# Exploring a nanobody interface with gamma-glutamylcyclotransferase

The target is gamma-glutamylcyclotransferase from Bacteroidota: MNLFVYGTLRNTYDNPMAQLLRQNARLIGHGYIPGRLFDLGWYPGATYEPDSQYRVWGDVFELSDESILKQLDDYEGIDNHPDDEYVRRDVPVQMEQEQVRCQMYVFLKADGQQILIESGNYLSK

The starting nanobody, numbered sequentially along its chain, is: EVQLVESGGGLVQPGGSLRLSCAASGFTVRYRVMAWYRQAPGKGRELVAGIAPSSFTYYADSVKGRFTISRDNAKNTLYLQMNSLRPEDTAVYYCAALIDDYNVDNEENYYWGQGTLVTVSS

Here is the predicted structure of the unmutated complex.
């Protein structure tokens, strides 16, 4: 099971959930998806849009145990509720030599008022 | 009607601890970006800590490792645990809730509480 992270869970962040991810997963590379990355102020949100000219860059982790997904879902506030910020989806991530199926937390609240990070890379916005 | 009511402020000696509470009504804290701001005498209001519906937490560098933001969704209440308090933490502390626009840095997009005074002094 692979996870694509584009924001505060990326390998450079030191918050408790980023640390938990690194303790329970192996970084297998970097990649991108078609979509838009938004700067929400303290954290980002990204869409998955197969026809987008924009790309969202991130880290790909191989999870050692799928039970961490439950903790990540709780962290991301996945309640199956209309007011959820994110939904977890299976997306094809383009890596250097191949596409890899990954789980991604897709931002649901984009409405045109958010600041677009045109580079698509939260680490180099 | 949205209301935010802070409590738990007071006088404490350096090195002490306080827990601030913010009782919310008129909305559900679970699904809102919530924050604590503070304003020291003669200074501007500054962000201290924030918590997103996704449970992401933000802390100003000056409070990292000493302050903890949390919420109790069942009680619809936001907390700020303040440990290892210093004289420079003296301020009025405000609870804040984001209205609609996911621009968490724009203070105009928040509902504000009345504030609770924290004084750290010998």
């Amino acid at each position: 099971m692979n996870l694509f992270v584009y924001g505060t869970l990326r390998n450079t962040y030191d918050n408790p959930m980023a640390q938990l991810l690194r303790q329970n997963a192996r970084l297998i590379g970097h990649g991108y998806i078609p979509g838009r990355l938004f700067d929400l102020g303290w954290y980002p949100g990204a869409t998955y849009e197969p026809d987008s000219q924009y790309r969202v860059w991130g880290d790909v982790f191989e999870l050692s145990d799928e039970s961490i997904l439950k903790q990540l879902d709780d962290y991301e506030g996945i309640d199956n509720h209309p007011d959820d910020e994110y939904v977890r989806r299976d997306v094809p991530v383009q890596m250097e030599q191949e596409q890899v199926r990954c789980q991604m937390y897709v931002f649901l609240k984009a409405d045109g008022q958010q600041i677009l990070i045109e580079s698509g890379n939260y680490l180099s916005k | 009607e949205v209301q935010l009511v802070e409590s738990g402020g007071g006088l404490v000696q350096p090195g002490g601890s306080l827990r601030l509470s913010c009782a919310a009504s008129g909305f559900t804290v679970r699904y809102r970006v919530m924050a604590w701001y503070r304003q020291a005498p003669g200074k501007g209001r500054e962000l201290v800590a924030g918590i997103a519906p996704s449970s992401f937490t933000y802390y100003a560098d000056s409070v990292k490792g000493r302050f903890t933001i949390s919420r109790d969704n069942a009680k619809n209440t936001l907390y700020l645990q303040m440990n290892s308090l210093r004289p420079e933490d003296t301020a009025v502390y405000y609870c804040a809730a984001l209205i609609d626009d996911y621009n968490v840095d724009n203070e105009e997009n928040y509902y504000w509480g009345q504030g609770t005074l924290v004084t750290v002094s010998s």

All structures and binding effects described here are computed predictions, and nothing has been measured.

## The CDR3 and CDR2 loops

What does D105L do in the binder's CDR3? The variant ranks higher than the start and becomes the working design. Aspartate only grazes G41, in a target loop, whereas leucine rests against it. Glycine leaves its backbone accessible, and a nonpolar side chain may cover that surface more easily than a charged one that prefers water.

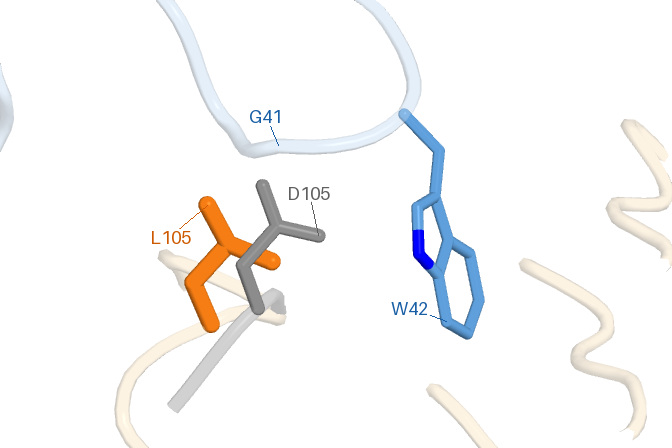
D105L near target G41 and W42, with the old side chain in gray, the new one in orange and target residues in blue. In every panel, a dashed line is a polar contact in that particular model; a bond that most other predictions lack is treated as absent in the text.

How does P53Y fare in CDR2? It ranks lower, so proline stays. Tyrosine keeps the contact with target E85 and adds hydrogen bonds to target D84. Elsewhere, though, binder R30 lets go of target G77, and binder F56 leaves target Y43. Replacing a compact, rigid residue with a large one may shift the binder enough to outweigh the local gains.

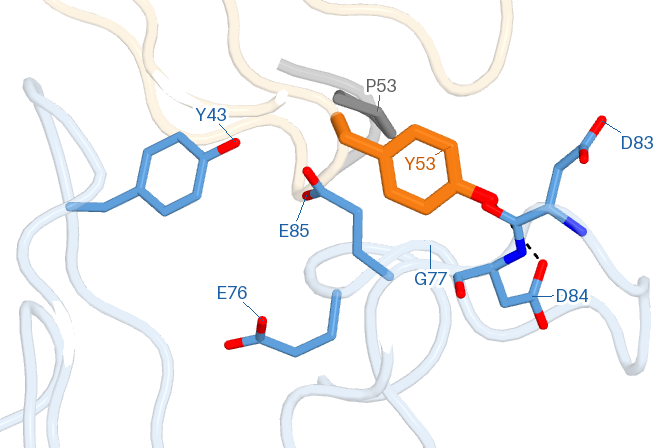
P53Y with target D84, E85, G77 and Y43.

What about A52P, one position earlier? This mutation ranks higher and joins the working design. Both alanine and proline lie against target Y43, but with proline present, binder F56 also reaches target Y75. Proline restricts the backbone, so it plausibly holds CDR2 in a shape that suits this surface.

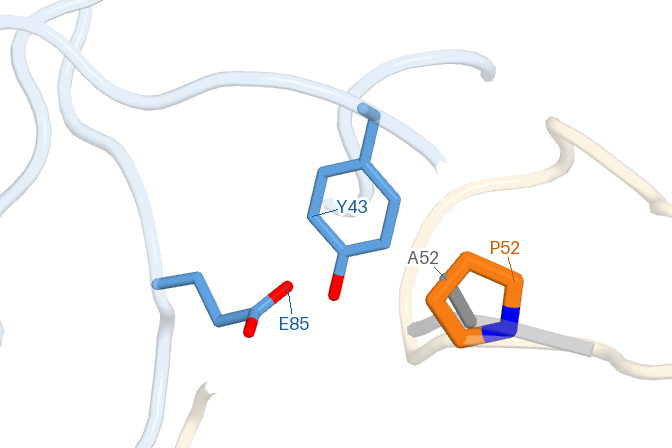
A52P beside target Y43 and E85.

## CDR1 and the target loop around D79

What happens with Y31W in CDR1? The variant ranks far lower than the working design and is dropped. Tyrosine hydrogen-bonds to target D79 and lies against D79, H81 and D83 in that loop. Tryptophan keeps the latter two contacts but loses D79, while binder Y102 separates from target F107. The site appears to want tyrosine's hydroxyl, which the bulkier ring cannot supply.

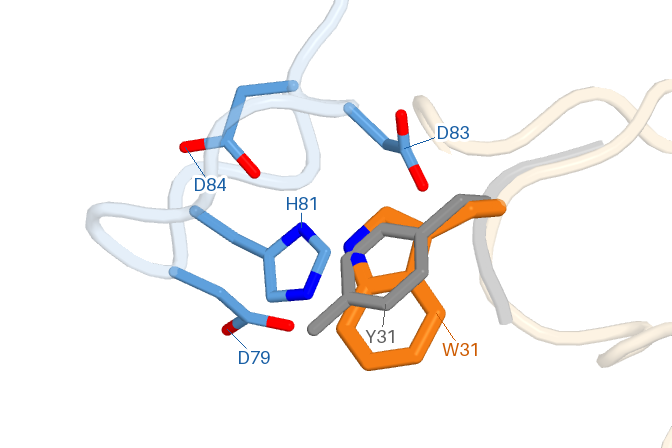
Y31W among target D79, H81, D83 and D84.

And R30K, next door? The ranking is about the same, and arginine is retained. In the working design, arginine touches target D79. Lysine does too and forms a salt bridge with it, although binder Y102 loses its contact with target F107. Either long, positive side chain seems acceptable beside this acidic loop.

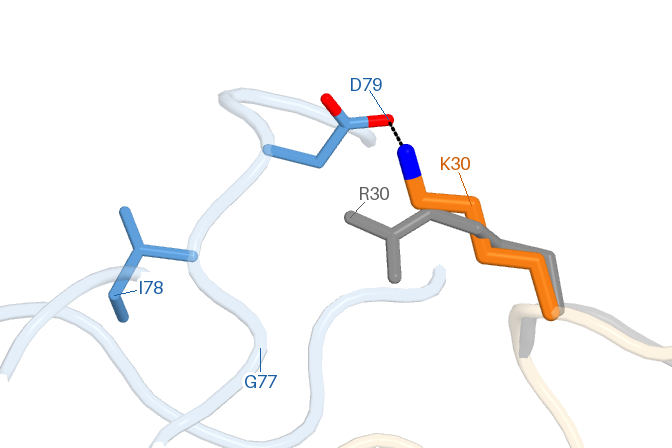
R30K alongside target G77, I78 and D79.

## CDR3, CDR2 and the surface around target W42

How does CDR3 respond to N103V? It ranks far lower, and asparagine stays. N103 only brushes target D39, L40, G41 and I115, yet the valine variant cannot be placed reliably on the target, leaving no new contacts to interpret. One possibility is that asparagine supports the shape of CDR3 in a way that valine does not.

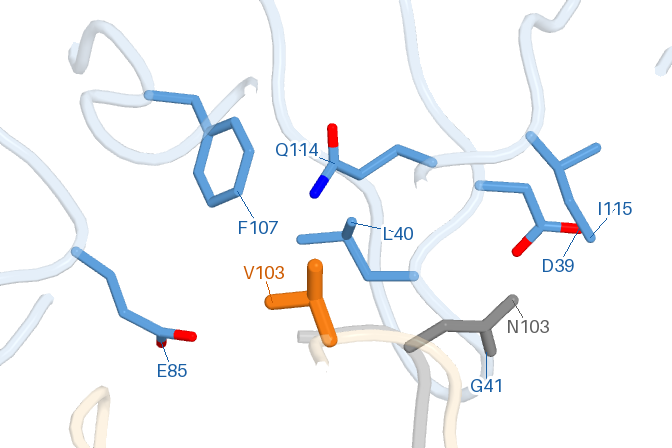
N103V laid onto the earlier design's pose, near target D39, L40, G41 and I115.

What comes of combining F56Y, Y58H, Y102T and V104P? Together they rank about level with the working design, and none is adopted. In CDR2, Y56 gains hydrogen bonds with target W42 and E76, while H58 touches W42 as tyrosine does. In CDR3, T102 gives up target F107 and K109 and scarcely reaches Q113. P104, which has no backbone NH, loses valine's backbone hydrogen bond with target L40. The salt bridge from binder R32 to target D83 also goes. Gains and losses may cancel, but their separate effects are unknown.

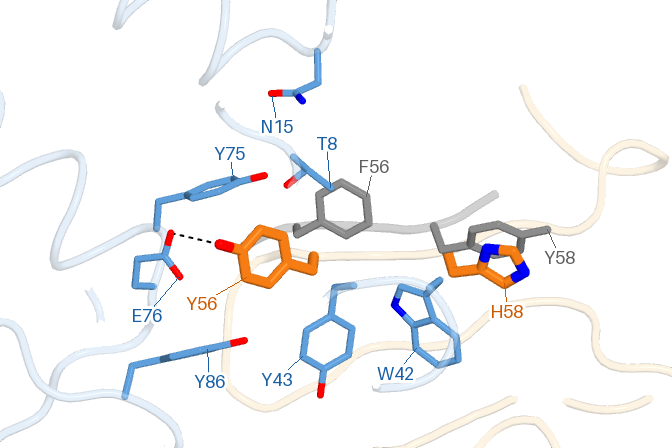
F56Y and Y58H with target W42, Y43, Y75, E76 and Y86.

Where does N103R land? Far lower in the ranking, so it is set aside. Arginine trades asparagine's glancing contacts for one with target Q113, and binder S54 and Y102 gain hydrogen bonds to target E85. However, binder V104 loses its backbone bond with target L40, and binder Y31 and R32 lose contacts with target D79 and D83, respectively. Since valine and arginine are so different, their shared outcome suggests that asparagine helps arrange the loop.

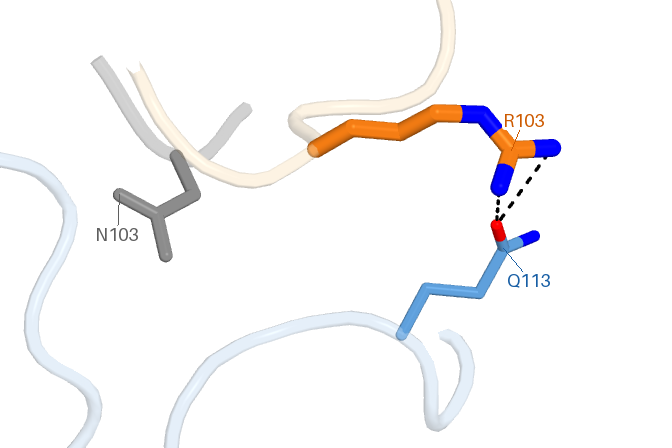
N103R near target Q113, with the old binder laid onto the new pose.

What is the effect of Y102I? The variant ranks lower, leaving tyrosine in place. Isoleucine still meets target F107 and K109 and adds Q114, so the contacts alone do not explain the drop. A flat aromatic ring may simply fit better against phenylalanine and the long stem of lysine.

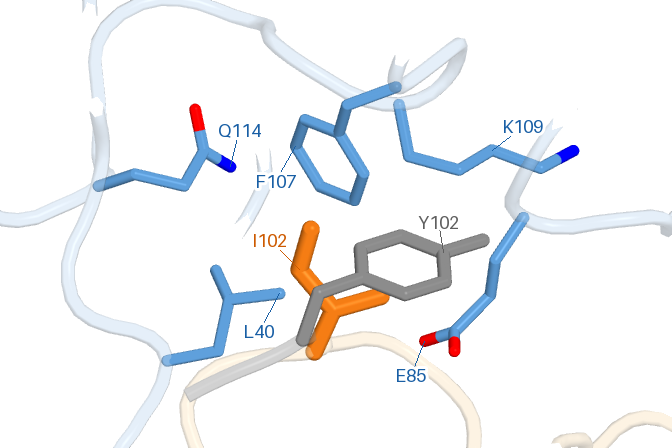
Y102I with target F107, K109 and Q114.

How do P52A, F56Y, Y58H and D101Y perform together? The set ranks lower and is not carried forward. A52 and H58 keep their respective contacts with target Y43 and W42. Y56 hydrogen-bonds to the backbone of target W42 but loses Y75. Y101 reaches target E85, F107 and K109, whereas aspartate has no consistent partner. Meanwhile, binder S55 loses its backbone bond with target Y75, and binder R32 its salt bridge to target D83. Undoing the favorable A52P may contribute, though this variant cannot single it out.

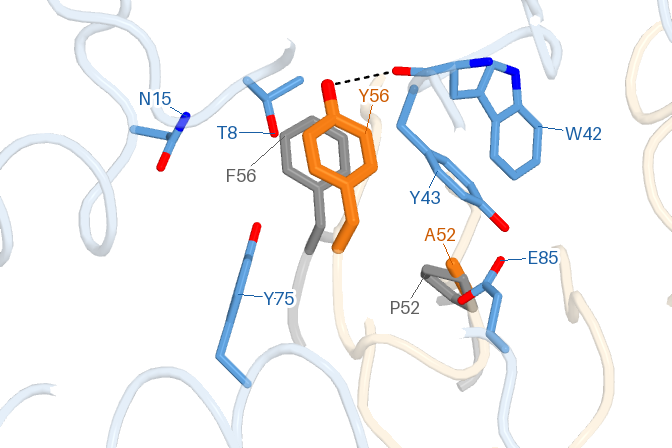
F56Y and P52A near target T8, W42, Y43 and Y75.

What about I51L, S55R, F56Y and V104T as a group? This variant ranks far higher, and all four mutations enter the working design. L51, like isoleucine, only skims target W42. R55 keeps serine's backbone bond with target Y75 and adds a salt bridge to D74 in the same helix. Y56 gives up target T8 but nestles against Y43, Y75, E76 and Y86, hydrogen-bonding to E76 and, through its own backbone, to W42.

T104 is shaped much like valine and preserves the backbone bond with target L40, while its hydroxyl bonds to the backbone of target L40 and W42. Elsewhere, binder S54 bonds to target E85 and binder D101 engages target Q113 and Q114, although binder R32 loses its salt bridge. Adding hydroxyls with little change in shape is a plausible source of the gain, but the result belongs to the group.

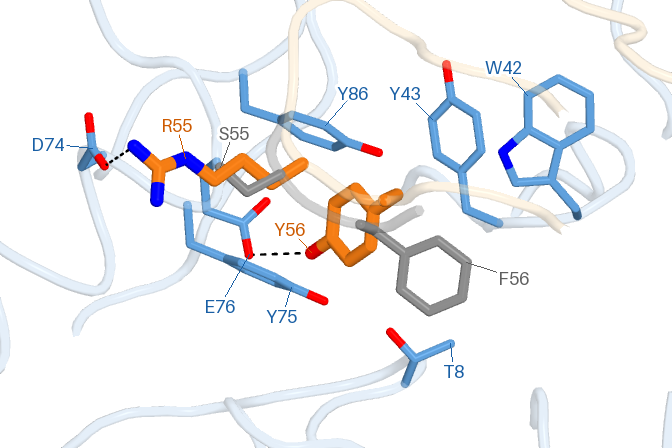
F56Y and S55R with target W42, Y43, D74, Y75, E76 and Y86.

## CDR3 beside target Q113 and Q114

What does D101Y do on its own? It ranks lower than the new working design, so aspartate remains. D101 sits against target Q113, and its backbone hydrogen-bonds to target Q114. Tyrosine keeps the Q113 contact and adds a hydrogen bond there, but loses the bond to Q114. A large ring may be a poor match for this polar stretch.

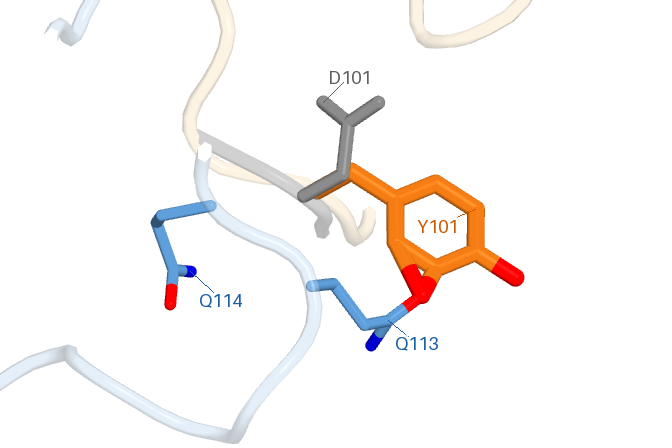
D101Y beside target Q113 and Q114.

How does D101L compare with the working design? It also ranks lower and is left out. Leucine preserves both the contact with target Q113 and the backbone bond to Q114, so losing that bond cannot explain both results. Aspartate's small size or charge may matter, perhaps because the position stays partly exposed to water.

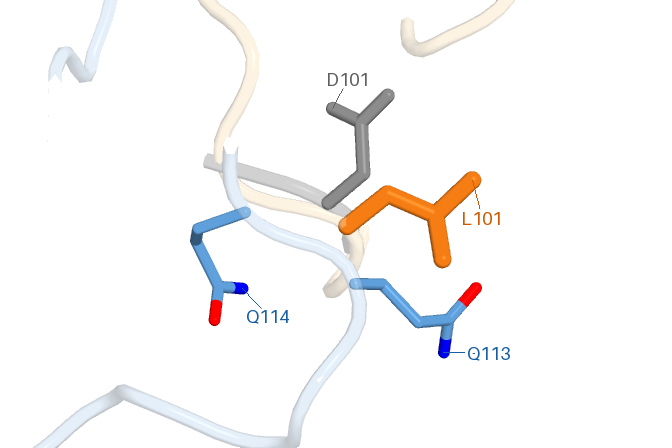
D101L beside target Q113 and Q114.

## CDR2 along the target helix

What happens when R55S restores serine? The ranking hardly moves, and the working design keeps arginine. Serine loses the salt bridge to target D74, but retains the backbone pairing with target Y75 and adds a side-chain hydrogen bond to that backbone. Binder R30 and Y102 also pick up target D79 and Q114, respectively. The salt bridge therefore looks dispensable, and the earlier group's gain probably rests on its other mutations.

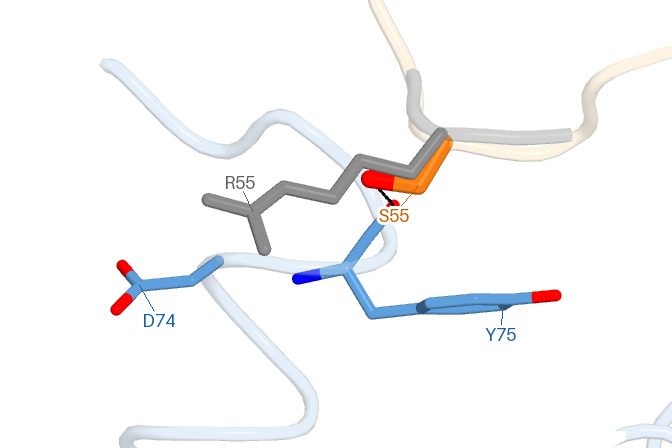
R55S next to target D74 and Y75.

And what follows from Y56E? The variant ranks far lower, so tyrosine is kept. Glutamate hydrogen-bonds to target T8 and still touches Y75, but loses the ring's contacts with Y43 and Y86 and the bonds to W42 and E76. It also puts a negative charge close to target E76. Binder R55 loses its salt bridge, and binder Y102 and T104 no longer press against target L40. Charge repulsion and the missing ring probably both contribute.

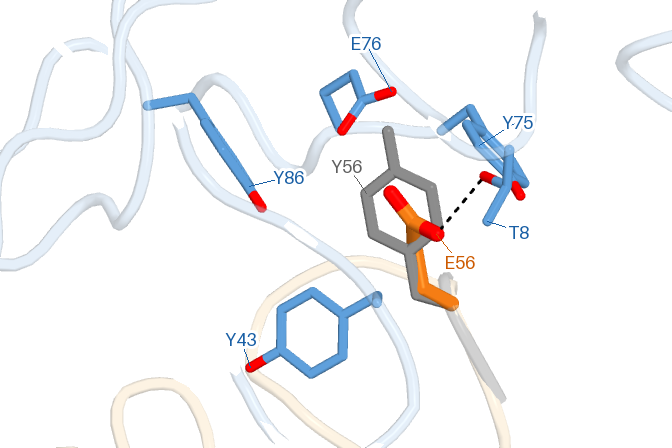
Y56E among target T8, Y43, Y75, E76 and Y86.

## The interface as a whole

The best design carries I51L, A52P, S55R, F56Y, V104T and D105L. It ranks far higher than the start, and its interface is predicted with confidence.

Its sequence is: EVQLVESGGGLVQPGGSLRLSCAASGFTVRYRVMAWYRQAPGKGRELVAGLPPSRYTYYADSVKGRFTISRDNAKNTLYLQMNSLRPEDTAVYYCAALIDDYNTLNEENYYWGQGTLVTVSS

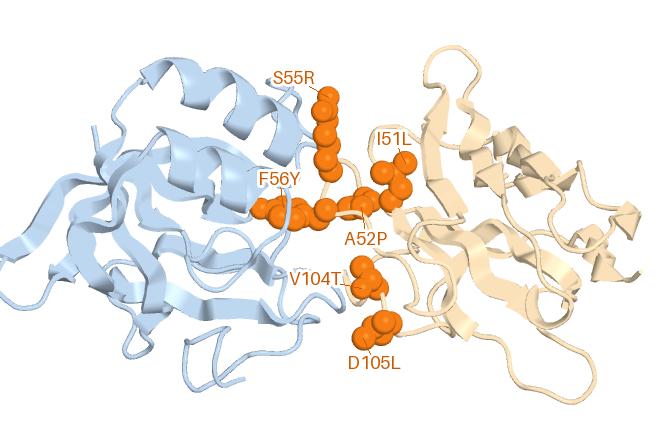
The whole final complex, with the target in pale blue, the binder in pale orange and side chains that differ from the start as orange spheres.

The predictions favor a binder that surrounds target W42 and Y43 while offering hydrogen bonds to nearby acidic residues. In CDR2, that means prolines at 52 and 53 and an aromatic ring at 56, where tyrosine can bond to target E76. Position 55 accepts arginine or serine. CDR1 does best with tyrosine at 31 and takes either arginine or lysine at 30, facing target D79.

In CDR3, the predictions favor aspartate at 101, tyrosine at 102, asparagine at 103 and leucine at 105. The best design also has a small, branched threonine at 104, pairing with the backbone of target L40. The changes to avoid are a negative charge at 56, bulkier rings at 31 or 53, larger hydrophobic residues at 101, and valine or arginine at 103, however light asparagine's contacts appear.